The target was the UPF0358 protein BAMEG_4202 from Bacillus anthracis.

Target sequence: MASETVSNHQEKALALLQADAEKILRLIKVQMDHLTMPQCPLYEEVLDTQMFGLSREVDFAVRLGLIAEEQGKVMLGELERELSALHEAFTNKQQ

Starting nanobody, numbered sequentially along the chain: DVQLVESGGGLVQPGGSLRLSCAASGFTSSTYAMGWFRQAPGKEREFIGAINARGTITWYAYSEKGRFTISRDNSKNTLYLQMNSLRPEDTAVYYCAAMRWAAFVGSGVDYWGQGTLVTVSS

Folding the sequences together gives this model.
């Protein structure tokens, strides 16, 4: 059995990572909702930077044994699919 | 098939510079983030830095402190690492990696190169 201390940190780490992932998802949704508005090029760089940051947090948590590798892959994979959908929507928006 | 091939490694004196290249084939590298890792003898593999798919943003491990520069040329499917002010502790095998947007976790890297040896010694 995991100790109380280890289990507590595991739950906290997952919650923090999920909160950070949800922030990125909200940024993606905002961009998706405003496809008809002029886009600032910095949004793409912001999203790339946020994804990179989350990936480093996930790597840290996996290396400490706080989450499983598969949990990190699922979380990042869900965001990658949303980002791909956003990029496709931008590419297809030609008026 | 998919291949990442590093080149440019070798023996260099302390304070010297070296430019590593990573040639990608068998996939469209411009849709991947790419990065460099290194592994010194007896140590765990260490993240050096990464560049986004478009090549507009780079990220570096804090310990590199501006000595290393990552760039890419998507028309050539090639990633670069410029290393300046080299020190003996930079001696390692340097690996190129390709990853979808966010997979800097070891098992999340999609493709690894075989590595190129850099030796910094007088």
């Amino acid at each position: 059995m995991a100790s109380e201390t280890v289990s507590n940190h595991q739950e906290k780490a997952l919650a923090l990572l999920q909160a950070d992932a949800e922030k990125i998802l909200r940024l993606i949704k905002v961009q998706m909702d405003h496809l008809t508005m002029p886009q600032c090029p910095l949004y793409e760089e912001v999203l790339d930077t946020q994804m990179f940051g989350l990936s480093r947090e996930v790597d840290f948590a996996v290396r400490l044994g706080l989450i499983a590798e598969e949990q990190g892959k699922v979380m990042l994979g869900e965001l990658e699919r949303e980002l791909s959908a956003l990029h496709e929507a931008f590419t297809n928006k030609q008026q | 098939d998919v291949q990442l091939v590093e080149s440019g490694g070798g023996l260099v004196q302390p304070g010297g510079s070296l430019r590593l290249s990573c040639a990608a084939s068998g996939f469209t590298s411009s849709t991947y983030a790419m990065g460099w890792f290194r592994q010194a003898p007896g140590k765990e593999r260490e993240f050096i830095g990464a560049i986004n798919a478009r090549g507009t943003i780079t990220w570096y491990a804090y310990s590199e402190k501006g000595r290393f520069t990552i760039s890419r040329d998507n028309s050539k499917n090639t990633l670069y690492l410029q290393m300046n002010s080299l020190r003996p502790e930079d001696t390692a095998v340097y690996y190129c990696a390709a990853m979808r947007w966010a997979a800097f976790v070891g098992s999340g890297v999609d493709y690894w190169g075989q590595g190129t040896l850099v030796t910094v010694s007088s």

Every structure and effect described here came from a computational prediction of the interface, not from measurement.

## Variant 1: Arg100, Trp101 and Phe104

The first variant combined Arg100→Ala, Trp101→Ser and Phe104→Gln in CDR3, and of the two, the starting nanobody was predicted to bind better than the variant. Trp101 had packed against target Met51, Glu80 and Leu83, and Phe104 against target Phe52 and Ser55, while Arg100 only grazed Glu80. The variant could not be placed reliably. Trading two aromatic rings for polar groups probably removed much of the buried surface, though no single replacement could be blamed. The starting nanobody remained the working design.

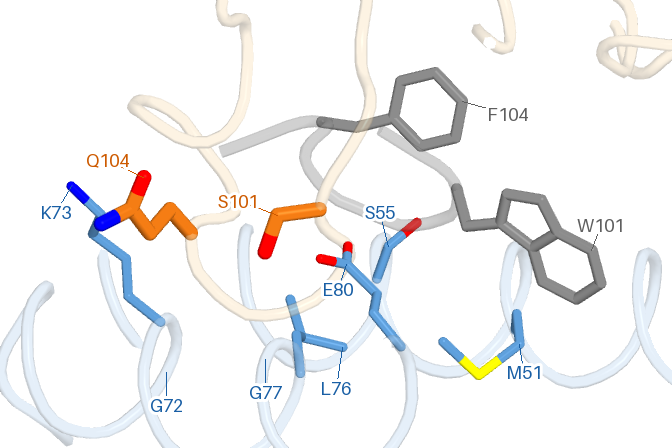
Trp101→Ser and Phe104→Gln laid onto the earlier pose, with old side chains gray, new ones orange, and target residues, including Met51, Ser55 and Glu80, blue. Dashes in these pictures mark polar contacts in a single prediction; the text follows the consensus of the predictions, so the two can differ.

## Variant 2: Val105

When Val105→Tyr was introduced into CDR3, predicted binding weakened. The valine had rested against target Val58 and Asp59, whereas the tyrosine variant had no dependable pose. A spot that accommodated a compact, branched side chain may have lacked room for a phenol ring.

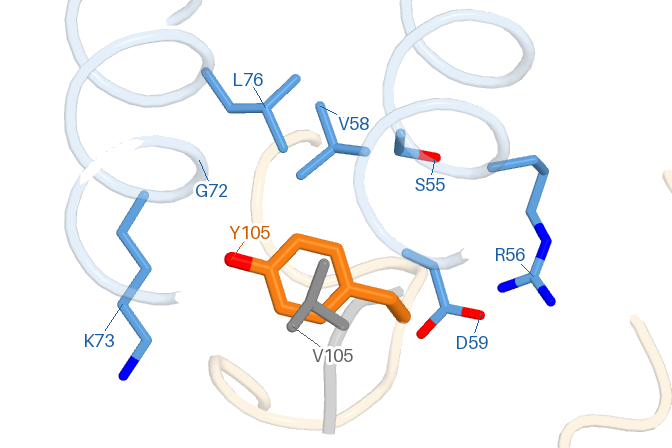
Val105→Tyr near target Val58, Asp59 and Leu76.

## Variant 3: Ile57

With Ile57→Lys in place in CDR2, modelled binding fell. Ile57 had leaned on target Glu45, so a lysine might have offered a salt bridge, but no convincing complex emerged. The isoleucine probably covered the aliphatic part of the glutamate, something a flexible, charged side chain would do less well.

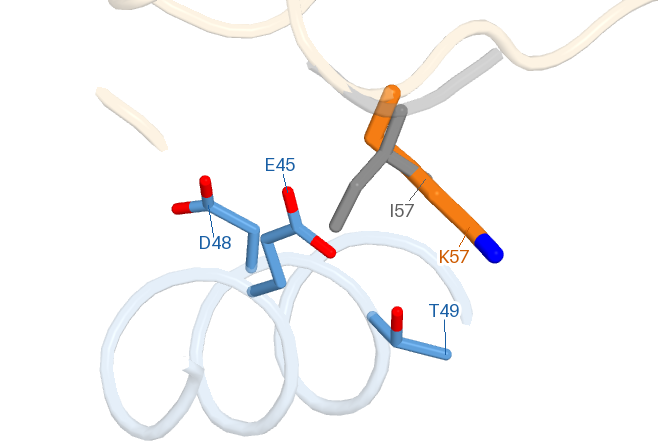
Ile57→Lys beside target Glu45, Asp48 and Thr49.

## Variant 4: Trp59

Applied to CDR2, Trp59→Ser was predicted to be detrimental to binding. The indole had spanned target Asp48, Thr49 and Phe52, and without it the nanobody's placement became uncertain. Serine is far too small to cover that stretch of helix, which suggested that the broad ring served as an anchor.

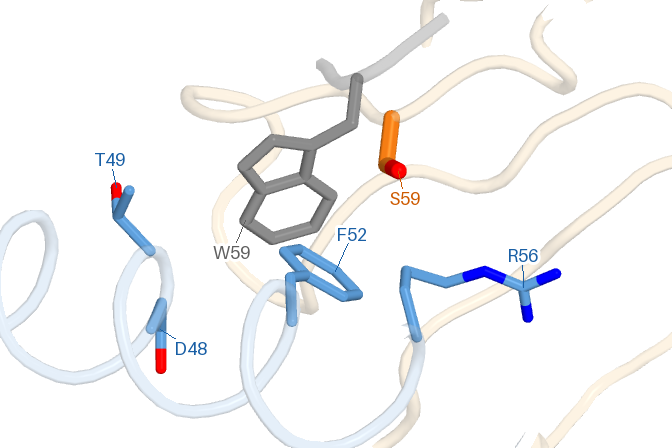
Trp59→Ser with target Asp48, Thr49, Phe52 and Arg56.

## Variant 5: Arg54

In predicted binding, Arg54→Glu made the nanobody inferior to the working design. This CDR2 arginine had formed a salt bridge with target Glu44. Reversing the charge would remove that pairing and could bring two carboxylates together, although the variant's pose was too uncertain to show any repulsion.

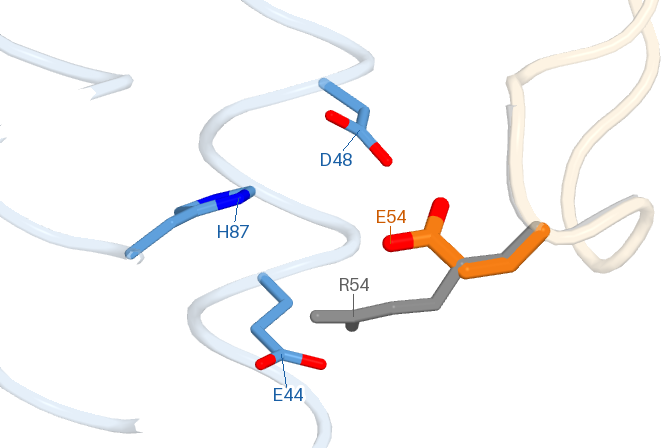
Arg54→Glu laid onto the earlier pose, near target Glu44, Asp48 and His87.

## Variant 6: Ala50, Arg54 and Val105

Between the working design and a variant carrying Ala50→Val and Arg54→Gly in CDR2 and Val105→Pro in CDR3, the better predicted binder was the working design. Ala50 had made no consistent contact, but Arg54 had paired with target Glu44, and Val105 had touched target Val58 and Asp59. No trustworthy pose remained. Glycine cannot form a salt bridge, and both glycine and proline can reshape a loop, so several causes were plausible.

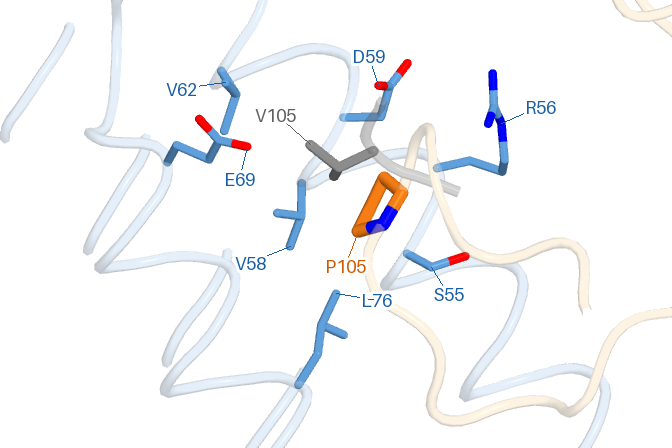
Val105→Pro among target Val58, Asp59, Val62 and Glu69.

## Variant 7: Trp59, Trp101 and Val105

When Trp59→Gln in CDR2 was introduced along with Trp101→Tyr and Val105→Trp in CDR3, computed binding weakened. The original residues had covered target patches around Phe52, Met51 and Val58, respectively, and the new contacts could not be established. Losing the ring at 59 and adding bulk at 105 echoed earlier unfavorable replacements, so the result said little about the tyrosine itself.

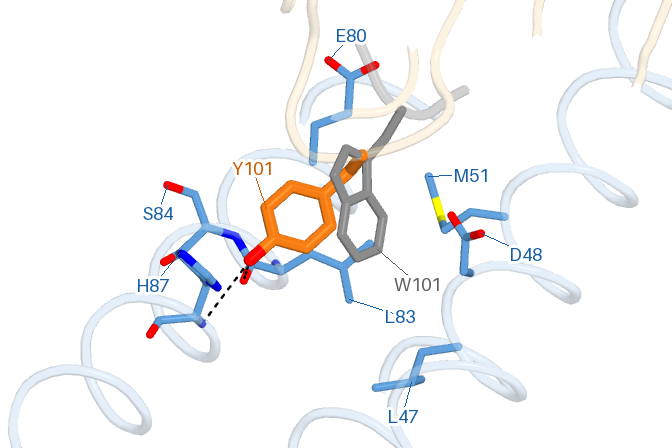
Trp101→Tyr near target Met51, Glu80, Leu83 and His87.

## Variant 8: Ala103

With Ala103→Lys in CDR3, predicted binding stayed about level. The alanine had brushed target Glu80, but the lysine found no steady partner despite its complementary charge, perhaps remaining in solvent. Nearby, binder Trp101 gained contact with target Phe52 and lost it with Leu83. The replacement was not kept.

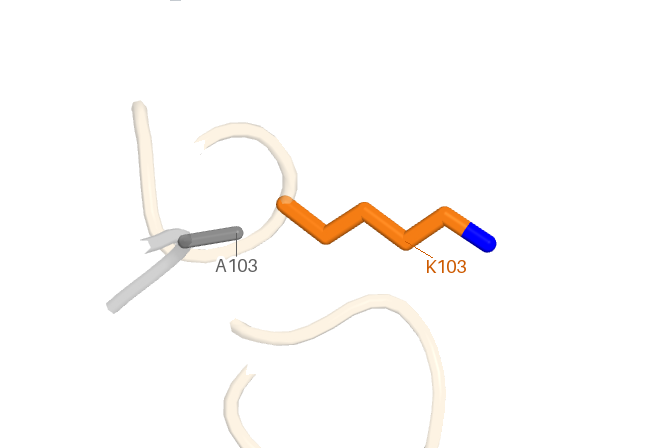
Ala103→Lys, with no target residue close enough to be drawn.

## Variant 9: Asn52, Thr56 and Trp59

Applied together to CDR2, Asn52→Ala, Thr56→Asp and Trp59→Val were predicted to harm binding. Asn52 had hydrogen-bonded to target Asp48, Thr56 had lightly touched target Glu45, and Trp59 had covered target Asp48, Thr49 and Phe52. The variant had no well-defined placement. A lost hydrogen bond, an acid beside an acidic surface and a smaller anchor could each have contributed.

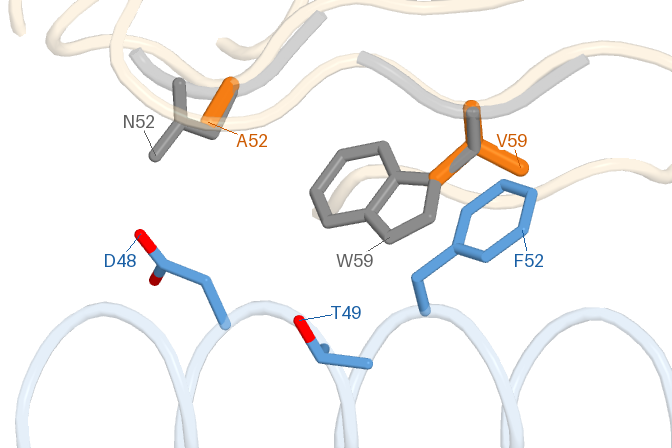
Trp59→Val and Asn52→Ala laid onto the earlier pose, with target Asp48, Thr49 and Phe52.

## Variant 10: Ala102, Ala103 and Gly108

In predicted binding, the CDR3 replacements Ala102→Pro, Ala103→Ser and Gly108→Ser made the nanobody far superior to the working design. Ala102 had contacted target Leu76 and made a backbone hydrogen bond to Glu80, whereas Pro102 lay against target Asp48 and Phe52. The light contact at position 103 likewise moved from target Glu80 to Phe52 and Ser55. Ser108 hydrogen-bonded to target Glu80, where the glycine had had no regular partner.

Binder Phe104 also reached target Asp59, while Trp59 lost target Thr49 and Val105 lost target Val58. The loop appeared to have reseated, perhaps stiffened by gaining a proline and losing a glycine, but the credit belonged to the set. All three were carried forward in the new working design.

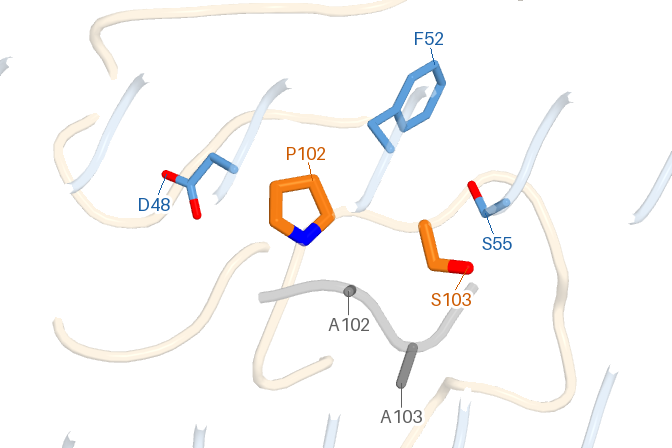
Ala102→Pro and Ala103→Ser, with the old binder laid onto the new pose, beside target Asp48, Phe52 and Ser55.

## Variant 11: Trp101

Of the working design and its Trp101→Tyr variant, the better predicted binder was the variant. In the revised CDR3 the tryptophan had packed against target Glu80 and Leu83; tyrosine kept both and added Met51, suggesting that the smaller ring fitted more snugly.

Around target Glu80, binder Arg100 gained packing, Ser108 lost its hydrogen bond, and Asp110 brought a like charge close, costs that were apparently outweighed. The same replacement had appeared in variant 7, where its companions or the earlier loop may have masked any benefit. Tyr101 joined the working design.

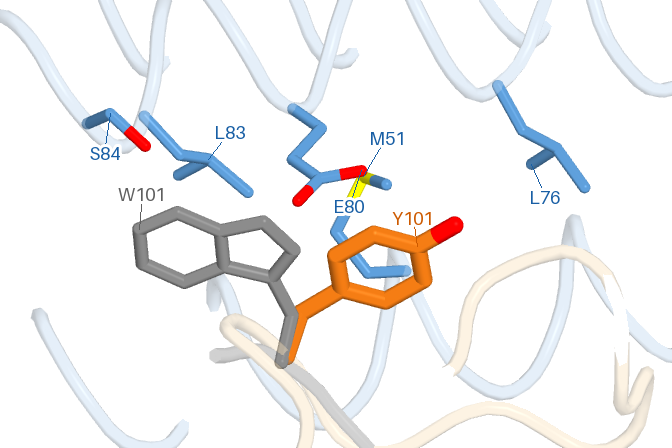
Trp101→Tyr with target Met51, Leu76, Glu80 and Leu83.

## Variant 12: Ile57, Pro102 and Ser103

When Ile57→Leu in CDR2 was introduced with the CDR3 reversions Pro102→Ala and Ser103→Ala, predicted binding weakened sharply. Ile57 had contacted target Glu45, Pro102 had sat on target Asp48 and Phe52, and Ser103 had skimmed Phe52 and Ser55. No reliable complex was obtained. The reversions were the likelier cause, since they undid part of the change that had apparently reseated the loop.

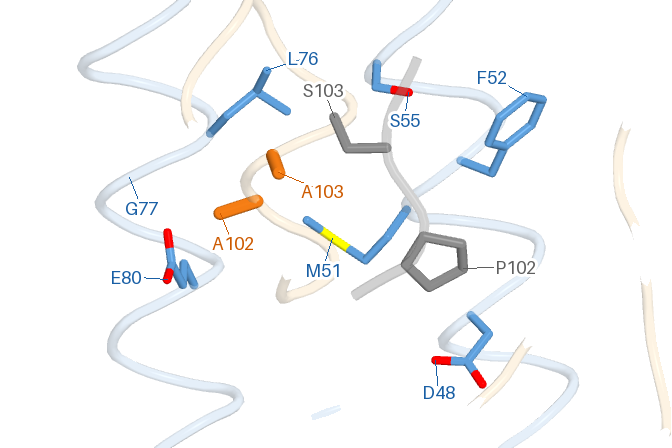
Pro102→Ala and Ser103→Ala laid onto the earlier pose, near target Asp48, Met51, Phe52 and Ser55.

## Variant 13: Tyr101, Ser103 and Ser108

With Tyr101→Phe, Ser103→Asn and Ser108→Thr in CDR3, modelled binding held roughly steady. Phe101 kept the contacts with target Met51, Glu80 and Leu83 and added Leu76. Thr108 packed against that same leucine, which the serine had only grazed, and Asn103 stayed peripheral. The ring at 101 therefore seemed to matter more than its hydroxyl. The added contacts brought no clear gain, and the working design was unchanged.

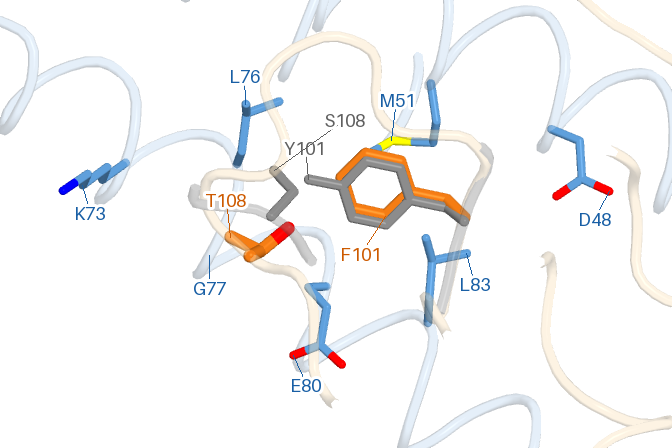
Tyr101→Phe and Ser108→Thr near target Met51, Leu76, Glu80 and Leu83.

## Variant 14: Ile57

Applied alone, Ile57→Leu was predicted to be about neutral for binding. Leucine lay against target Glu45 as isoleucine had, and its CDR2 neighbor Asn52 regained packing and a hydrogen bond with target Asp48, without evident benefit. Either aliphatic side chain seemed adequate, which further implicated the two reversions in variant 12. Ile57 was retained.

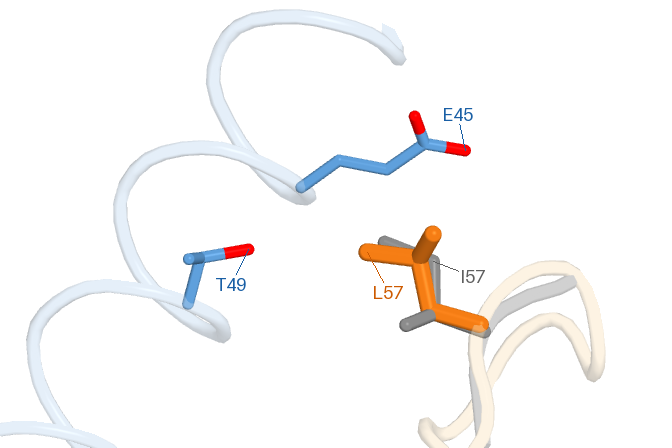
Ile57→Leu beside target Glu45 and Thr49.

## Variant 15: Asn52, Ser103 and Ser108

In computed binding, Asn52→Gln in CDR2 with Ser103→Tyr and Ser108→Ala in CDR3 left the nanobody far inferior to the working design. All three original residues had made only glancing contacts: Asn52 with target Glu45 and Asp48, Ser103 with target Phe52 and Ser55, and Ser108 with target Leu76 and Glu80. These did not explain so large a drop, and the variant offered no credible pose to inspect. Crowding by the bulky tyrosine was one possibility.

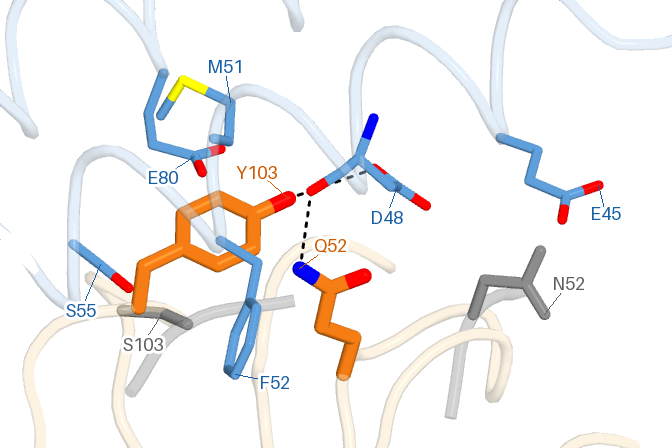
Ser103→Tyr and Asn52→Gln with target Glu45, Asp48, Phe52 and Ser55.

## Variant 16: Ala53

Of the working design and its Ala53→Arg variant, neither was clearly the better predicted binder. The CDR2 alanine had scarcely reached target Glu44, whereas arginine formed a salt bridge with it and rested against target His87. The cost of desolvating and ordering a long, charged side chain may have cancelled the gain. The replacement was not adopted.

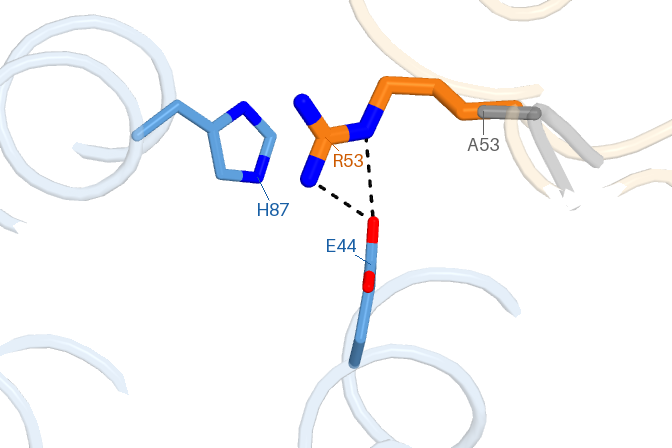
Ala53→Arg beside target Glu44 and His87.

## The final design and what the target favored

The best design overall was variant 11, which carried Trp101→Tyr, Ala102→Pro, Ala103→Ser and Gly108→Ser. It had a confidently modelled interface and was predicted to bind far better than the starting nanobody.

Final sequence: DVQLVESGGGLVQPGGSLRLSCAASGFTSSTYAMGWFRQAPGKEREFIGAINARGTITWYAYSEKGRFTISRDNSKNTLYLQMNSLRPEDTAVYYCAAMRYPSFVGSSVDYWGQGTLVTVSS

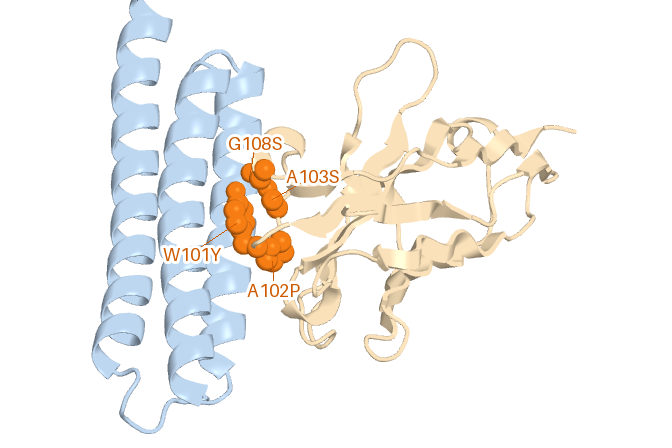
The whole final complex, with the target pale blue, the binder pale orange and side chains that differ from the start as orange spheres.

The predictions favored aromatic and compact nonpolar side chains laid across the target's helices. Target Phe52 was the hub, surrounded by binder Phe47, Trp59, Pro102 and Phe104. The preferred binder kept a broad ring at 59 and the combination of Pro102, Ser103 and Ser108. It also kept Phe104, which extended to target Arg56 and Asp59 and made a backbone hydrogen bond to Ser55. In that loop, position 101 did best with a single aromatic ring against target Met51, Glu80 and Leu83. Position 57 suited isoleucine or leucine against target Glu45, and 105 suited valine against target Asp59.

The predictions argued against shrinking Trp59, placing a large ring at 105, putting lysine at 57 or glutamate at 54, and returning 102 and 103 together to alanine. Bulk at 103 was suspect, though tyrosine was never tested there alone. Although the site was acidic, added positive charge at 53, 57 or 103 never improved predicted binding, so close fit appeared to count for more than extra charge pairing.